# Fitting a minibinder to a Geotalea Nmd3 N-terminal domain protein

A tryptophan stood out at this site, on a strand it shared with a tyrosine and beside a helix rich in lysine and arginine. The target was an Nmd3 N-terminal domain-containing protein from Geotalea, possibly just one domain of it, and the binder was a helical miniprotein of 76 residues. Every structure and every verdict on binding here came from computation, and none from experiment.

Target sequence: MAVSGEVNRRISVEEKGQRAGRNPQAYIQPKQDALCTICGALYHNKRWYMNDSELQKAGGDTAIQKVKCPACLMIEQGTPAAVVTLSGHYLKKHKASIMDAIRNTEAHSRAKNPLGRIMEIKQEQDEISITTTEDKLAQKLGREIHKAHSGDLRYRWGHDENFVRVFWNRD

Starting binder: SLLREIYDKMKEVLENDLSEELIEELEDLLIDGDSEIRYLMALINDVKEFRKNDREKAREEMEKVKRIFEKFLRRQ

Structure prediction before any mutation:
């Protein structure tokens, strides 16, 4: 095994608060209240929110800065922070339940952090590949699938990459 | 605090012969931590692998994880 995550290498720490991926533009936060014109997330008091009632109020304010939030920018640019690879023979027979777990996990995570998004889900014969804007979401996806379906779960950080790979397998 | 919970759980894992349930609880706590400590999940992978067939090595690896976390705590 490569020594990713094992070495005393420090993962760069940005400001406390919400972060999205390794894309430098994804670390840039608005300097004032802002509304994402793509997903409707509201930036207020140095945080992003997905509260429907707050979004409705802010959406009518013509003075609010209109932006593309870090997560939507990452999705547009195709620059994920992590990938989850689900594999194994178990997957074929349990795909619907696994997809439900994936959707539920993102929904729960997104309620707390709108910048944690699934970017793409690719389904192939014996594999589901999920890219995310945030490493925490990918790790939660792996963990929640493991809780519901057992199997083998692994995490890897590349030494030369600030990119997390999550692998789950069950045969 | 979450950091205290993580530390206490690491001690609990070591005190209870690397209980599988306790290791899973530790993993859940680590995921909720900052990115600075989430990489410890990869080290927990090794603990879990060694636990299957080399409990002494698994314990050594778990002690190493705890020492790395202690070092992180002192820098906070």
């Amino acid at each position: 095994m490569a020594v990713s995550g094992e070495v005393n290498r420090r993962i760069s720490v940005e400001e406390k608060g919400q972060r999205a991926g390794r894309n430098p533009q994804a670390y840039i936060q608005p300097k004032q209240d802002a509304l994402c014109t793509i997903c409707g997330a509201l930036y207020h008091n140095k945080r992003w929110y997905m509260n429907d009632s707050e979004l409705q109020k802010a959406g009518g304010d013509t003075a609010i800065q209109k932006v593309k939030c870090p997560a939507c920018l990452m999705i547009e640019q195709g620059t994920p922070a992590a990938v989850v690879t689900l594999s194994g023979h178990y997957l074929k027979k349990h795909k619907a339940s696994i997809m439900d777990a994936i959707r539920n996990t993102e929904a729960h995570s997104r309620a707390k952090n709108p910048l944690g998004r699934i970017m793409e889900i690719k389904q192939e014969q014996d594999e589901i590949s999920i890219t995310t804007t945030e490493d925490k979401l990918a790790q939660k996806l792996g963990r929640e699938i493991h809780k519901a379906h057992s199997g083998d779960l692994r995490y890897r950080w590349g030494h030369d990459e600030n990119f997390v790979r999550v692998f789950w397998n069950r045969d | 605090s979450l950091l205290r919970e993580i530390y206490d759980k690491m001690k609990e894992v070591l005190e209870n012969d690397l209980s599988e349930e306790l290791i899973e609880e530790l993993e859940d706590l680590l995921i909720d931590g900052d990115s600075e400590i989430r990489y410890l999940m990869a080290l927990i992978n090794d603990v879990k692998e060694f636990r299957k067939n080399d409990r002494e090595k698994a314990r050594e690896e778990m002690e190493k994880v705890k020492r790395i976390f202690e070092k992180f705590l002192r820098r906070q």

In the starting model, the binder's second helix lay against the target's basic helix. Its Glu24, Asp28 and Asp32 formed salt bridges with the target's Arg143, Lys147 and Lys140, while its Ile31 rested among Gln139, Lys140 and Arg143. The binder's third helix paired Arg38 with the target's Asp135, then followed the strand past the tryptophan, Trp157, and on to Tyr155 and Arg154.

## 1. L43I

The L43I mutant came out level with the starting design in the prediction. Neither leucine nor isoleucine at this position in the binder's third helix kept steady contact with the target. The modelled binder moved, but to no advantage, and Leu43 stayed.

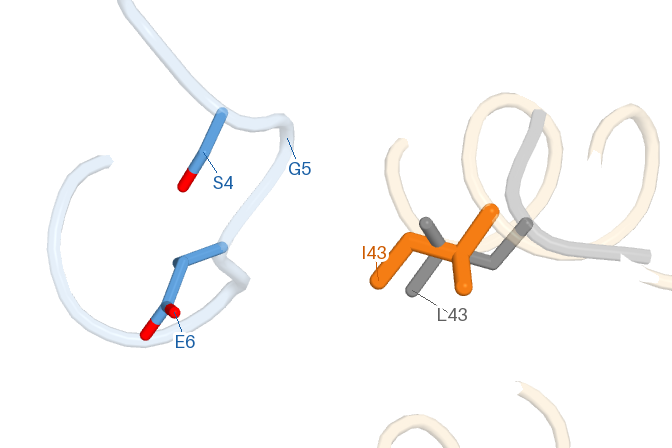
L43I near target Ser4, Gly5 and Glu6, with the old side chain in gray, the new one in orange and target residues in blue. Here and below, any dashes link polar atoms that lie close in one sampled model; only those that persist from model to model count as bonds in the text.

## 2. E24T

E24T was expected to give a weaker binder. Glu24, in the binder's second helix, had lain against the target's Arg143, forming a salt bridge and a backbone hydrogen bond. With threonine, the binder could not be placed reliably. A short, branched residue may reach the arginine poorly, and it is also less comfortable in a helix.

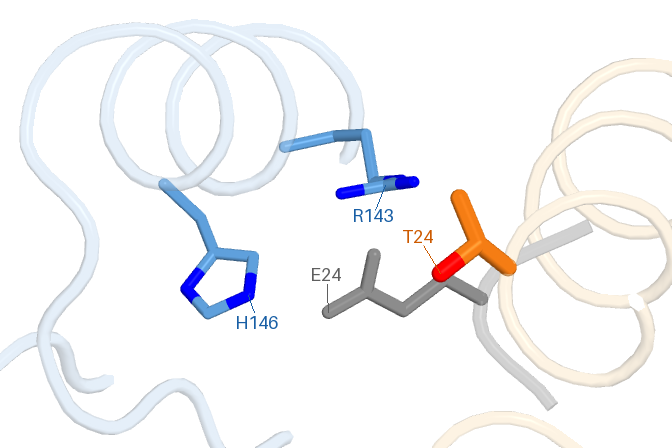
E24T with target Arg143 and His146.

## 3. E24Q

With E24Q, predicted binding was about unchanged, so glutamate was retained. The binder shifted, and Gln24 still leaned on the target's Arg143, though without the salt bridge or hydrogen bond. Taken with the threonine result, this suggested that length or helix preference mattered more here than charge.

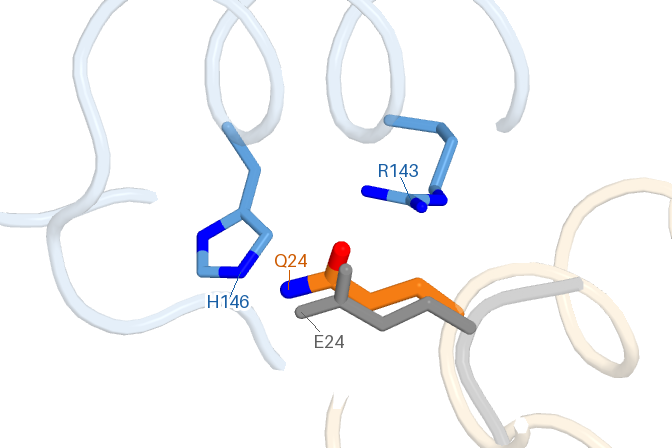
E24Q with target Arg143 and His146.

## 4. K71L

K71L left the prediction much where it had been and was not kept. This position in the binder's fourth helix had no lasting contact with the target as either lysine or leucine. The binder settled differently, but the added hydrophobic surface found no regular partner.

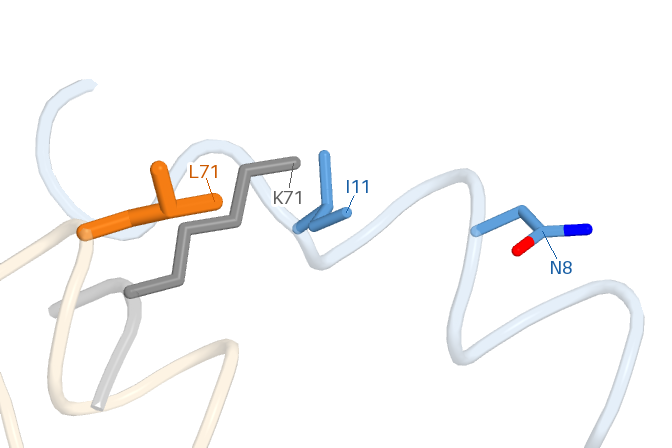
K71L near target Asn8 and Ile11.

## 5. A42L

The A42L mutant came out behind in the prediction. Ala42, in the binder's third helix, had sat against the target's Trp157, and with leucine no trustworthy arrangement of the complex emerged. Leucine often suits an aromatic neighbour, but here the helix probably ran too close to the strand to leave it room.

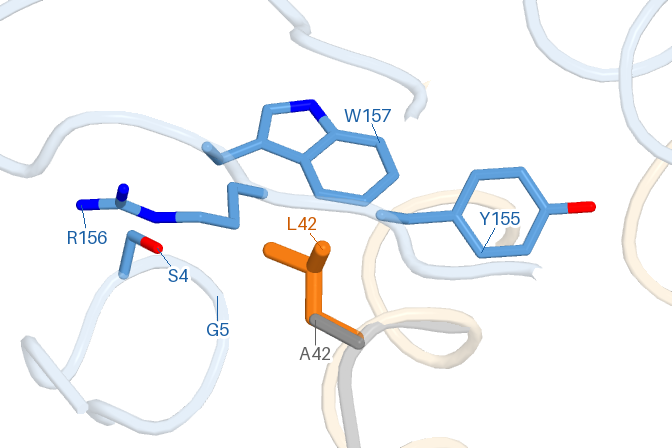
A42L, laid onto the earlier design's pose, with target Tyr155, Arg156 and Trp157.

## 6. S35Q

S35Q was expected to make a stronger binder, and it became the best design so far. Ser35, in the binder's third helix, had made no steady contact. Glutamine reached far enough to brush the target's Asp135, Trp157, Glu161 and Asn162. Its amide would suit such polar surroundings, although contacts this light explained the gain only in part.

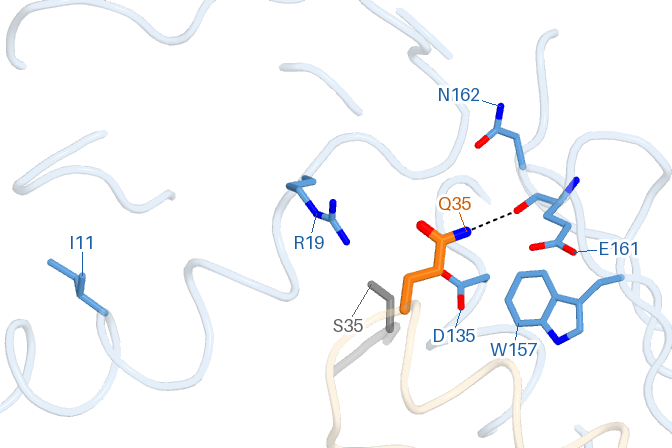
S35Q with target Asp135, Trp157, Glu161 and Asn162.

## 7. Y39K

Added to S35Q, Y39K came out ahead in the prediction and was carried forward. The binder's Tyr39 had rested on the target's Trp157 and hydrogen-bonded to the backbone of Glu161. Lysine kept both interactions, and also lay against Glu161 and formed a salt bridge with it. Its aliphatic stem could cover the ring while its polar tip reached beyond.

The binder also moved. Its Gln35 gained a hydrogen bond to the target's Asp135, and Glu24 and Glu27 made new contacts with Arg143. In exchange, its Ile31 left Arg143, Arg38 left Gln139, and Asn45 lost its bond to the Tyr155 backbone. The benefit may therefore have come from the overall fit as much as from the new charge.

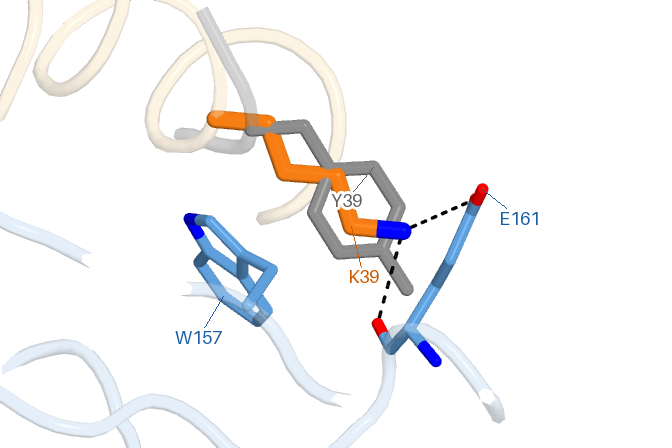
Y39K with target Trp157 and Glu161.

## 8. D32M

D32M fell far behind the best design so far, S35Q+Y39K, in the prediction. By now the binder's Asp32, in the second helix, was paired with the target's Lys136. Methionine could not form that salt bridge, and the mutant had no dependable docked position. An acid seemed important opposite this lysine-rich part of the target.

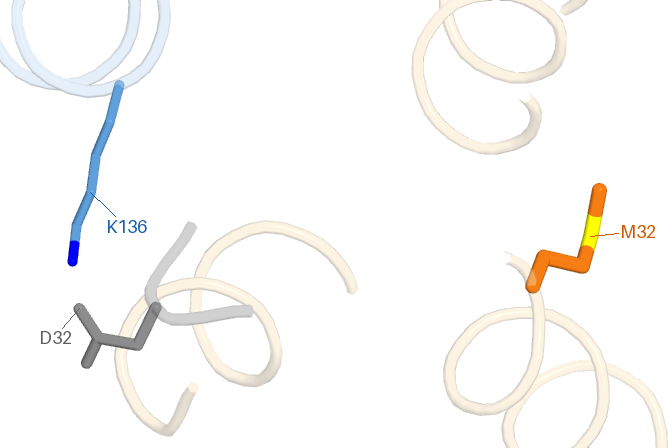
D32M, laid onto the earlier design's pose, with target Lys136.

## 9. Q35A

A much weaker binder was expected from Q35A. The binder's Gln35 had been hydrogen-bonding to the target's Asp135 while lying against Trp157, whereas alanine only grazed Asp135 and Arg19. Elsewhere, the binder's Arg38 picked up contacts with Gln139, and Ala42 came away from Tyr155. Since alanine favors helices, lost reach and hydrogen bonding were the likelier causes.

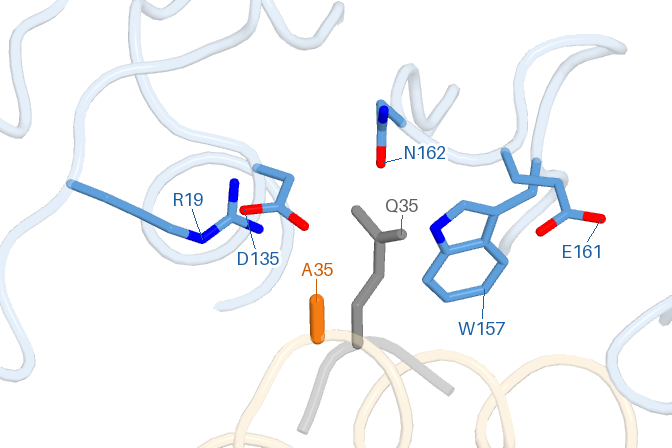
Q35A with target Arg19, Asp135 and Trp157.

## 10. Q35P

Q35P came out a long way behind in the prediction. Proline kept neither of glutamine's contacts, with the target's Asp135 and Trp157, and may have strained the helix too. The binder repositioned, gaining Glu24 and Ile31 contacts with Arg143 and an Arg38 contact with Gln139. These did not compensate, and its Glu27 and Ala42 also parted from Arg143 and Tyr155, respectively.

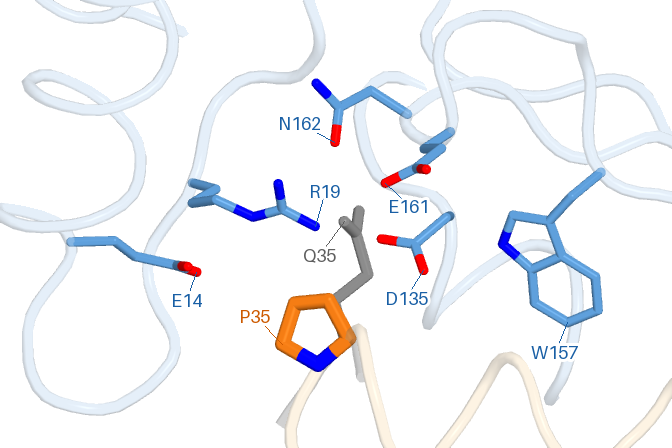
Q35P with target Asp135, Trp157, Glu161 and Asn162.

## 11. N45F

The N45F mutant was expected to bind more weakly. In the best design so far, Asn45 in the third helix hydrogen-bonded to the backbone of the target's Leu153 and touched Tyr155. Phenylalanine lay against Leu153 and Arg154 instead. The exposed backbone of a strand offers polar groups that an amide can satisfy and a phenyl ring cannot, which probably accounted for the loss.

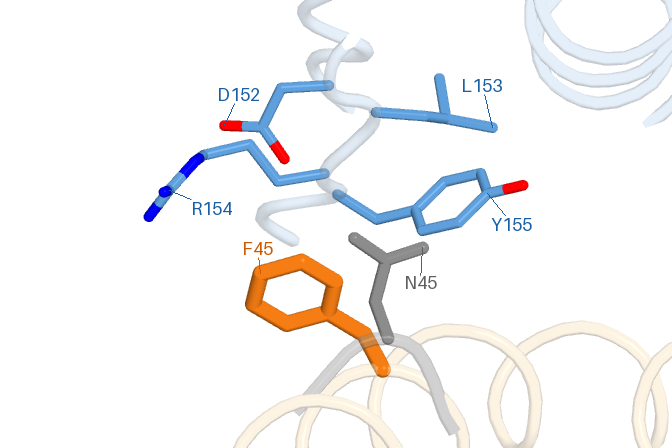
N45F with target Leu153, Arg154 and Tyr155.

## 12. M41I

M41I put the design far behind in the prediction. Met41, in the binder's third helix, had rested against the target's Tyr155, and the isoleucine mutant could not be docked with any certainty. Both residues are hydrophobic, so shape was the probable issue. Methionine can bend around a ring, while isoleucine is shorter and carries its bulk next to the backbone.

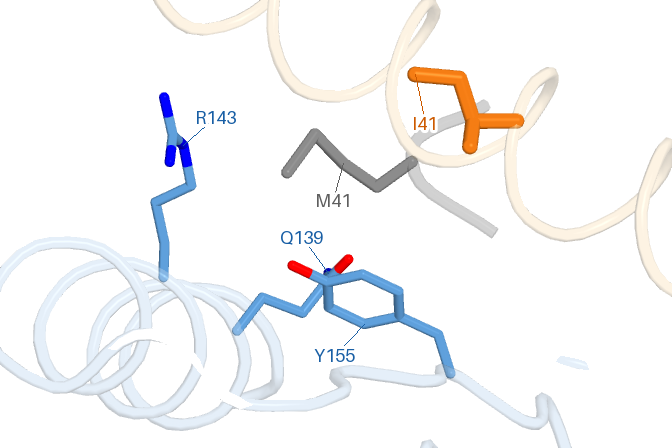
M41I, laid onto the earlier design's pose, with target Gln139, Arg143 and Tyr155.

## 13. K39M

For K39M the expectation was a weaker binder. Methionine preserved the contact with the target's Trp157 but gave up all of lysine's interactions with Glu161. As the binder shifted, its Ile31 and Met41 met Arg143, and its Gln35 lost the hydrogen bond to Asp135. Covering the tryptophan was apparently not enough.

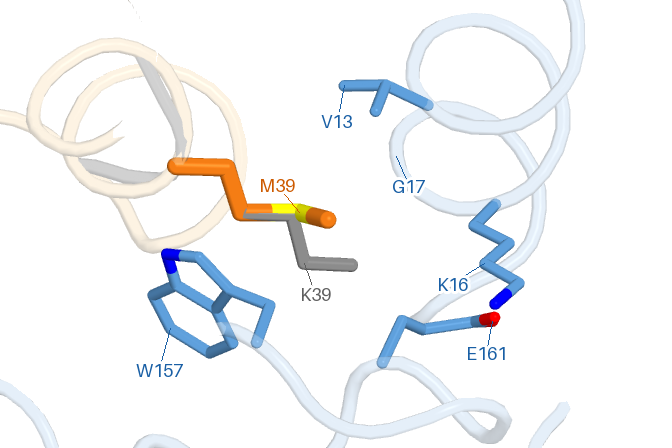
K39M with target Trp157 and Glu161, the old binder laid onto the new pose.

## 14. Q35G

Q35G trailed the best design so far in the prediction. With no side chain, the position lost its hold on the target's Asp135 and Trp157. The binder moved, bringing its Ile31 to Arg143, Arg38 to Gln139 and Asn45 to the Tyr155 backbone, while Glu27 left Arg143 and Ala42 left Tyr155. The result again pointed to glutamine's reach, though the contacts did not show why glycine cost less than alanine.

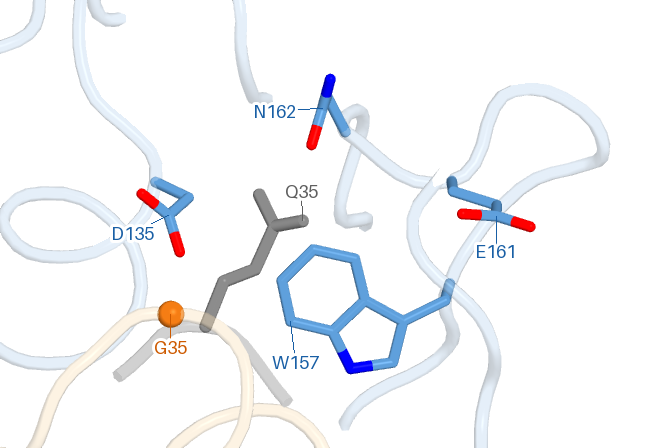
Q35G with target Asp135, Trp157, Glu161 and Asn162.

## 15. K39Q

K39Q finished about even in the prediction, and lysine stayed. Like methionine, glutamine touched the target's Trp157 without engaging Glu161, so that salt bridge could not have been essential. In the shifted complex, the binder's Asn45 and Lys48 bonded to the backbone of Tyr155 and Leu153, and Ile31 met Arg143, while Glu24 lost its backbone hydrogen bond. The gains may have offset the losses, or the position may simply prefer a flexible chain with a polar end.

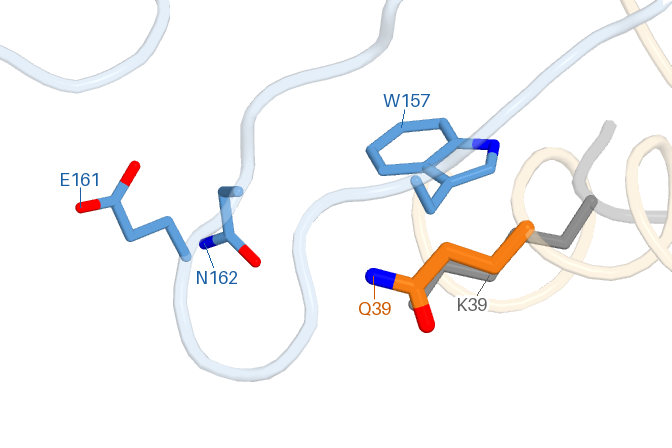
K39Q with target Trp157, Glu161 and Asn162.

## 16. A42S

The A42S mutant came out ahead in the prediction and was kept. The binder's Ala42 had by this stage been resting on the target's Tyr155, and serine made only glancing contact with Tyr155, Arg156 and Trp157. Elsewhere, the binder's Glu27 gained a hydrogen bond to Tyr155 and Ile31 settled against Lys136 and Arg143, while Glu24 lost its backbone bond to Arg143. Unlike leucine, serine presumably stayed small enough for the space, and the gain may have come from those neighbouring adjustments.

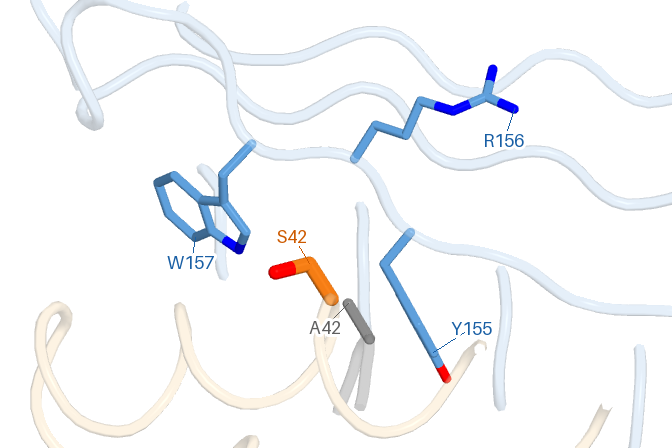
A42S with target Tyr155, Arg156 and Trp157.

## The best design

The best design overall was S35Q+Y39K+A42S, with all three mutations in the third helix. It came out far ahead of the start in the prediction, and its interface was modelled with confidence.

Final binder: SLLREIYDKMKEVLENDLSEELIEELEDLLIDGDQEIRKLMSLINDVKEFRKNDREKAREEMEKVKRIFEKFLRRQ

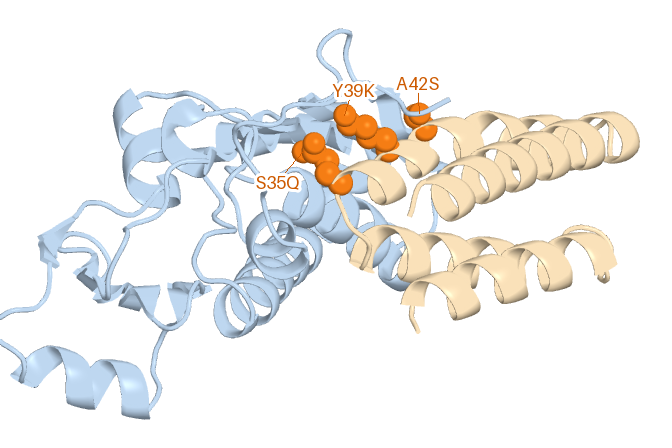
The final complex, with the target in pale blue, the binder in pale orange and the side chains that differ from the start as orange spheres.

## What this target wants from a binder

Against the target's basic helix, the predictions favored acids around a hydrophobic residue. The binder's Asp32 paired with Lys136 and Asp28 with Arg143 and Lys147, while Ile31 lay between them. Position 24 accepted glutamate or glutamine, and Glu27 hydrogen-bonded to the target's Tyr155. Of these, positions 27, 28 and 31 were never mutated, so their roles rested on modelled contacts alone.

Around the target's Trp157, the predictions favored long side chains with polar ends. Glutamine at binder position 35 spanned Asp135 and the tryptophan, with Arg38 also engaging Asp135. Lysine or glutamine served at 39, and the final model kept lysine's contact with Trp157 without the Glu161 salt bridge. Along the strand, the preference was for flexible methionine at 41 against Tyr155, a small residue at 42, and asparagine at 45 to bond to the backbone. The binder's Lys48, Glu49 and Lys52, also untested, met the Leu153 backbone, Arg154 and Asp152, respectively.

The predictions argued against shortening position 35, enlarging 42, or putting a β-branched residue at 24 or 41. Above all, they discouraged trading polar contacts for hydrophobic ones, which came out behind at positions 32, 39 and 45.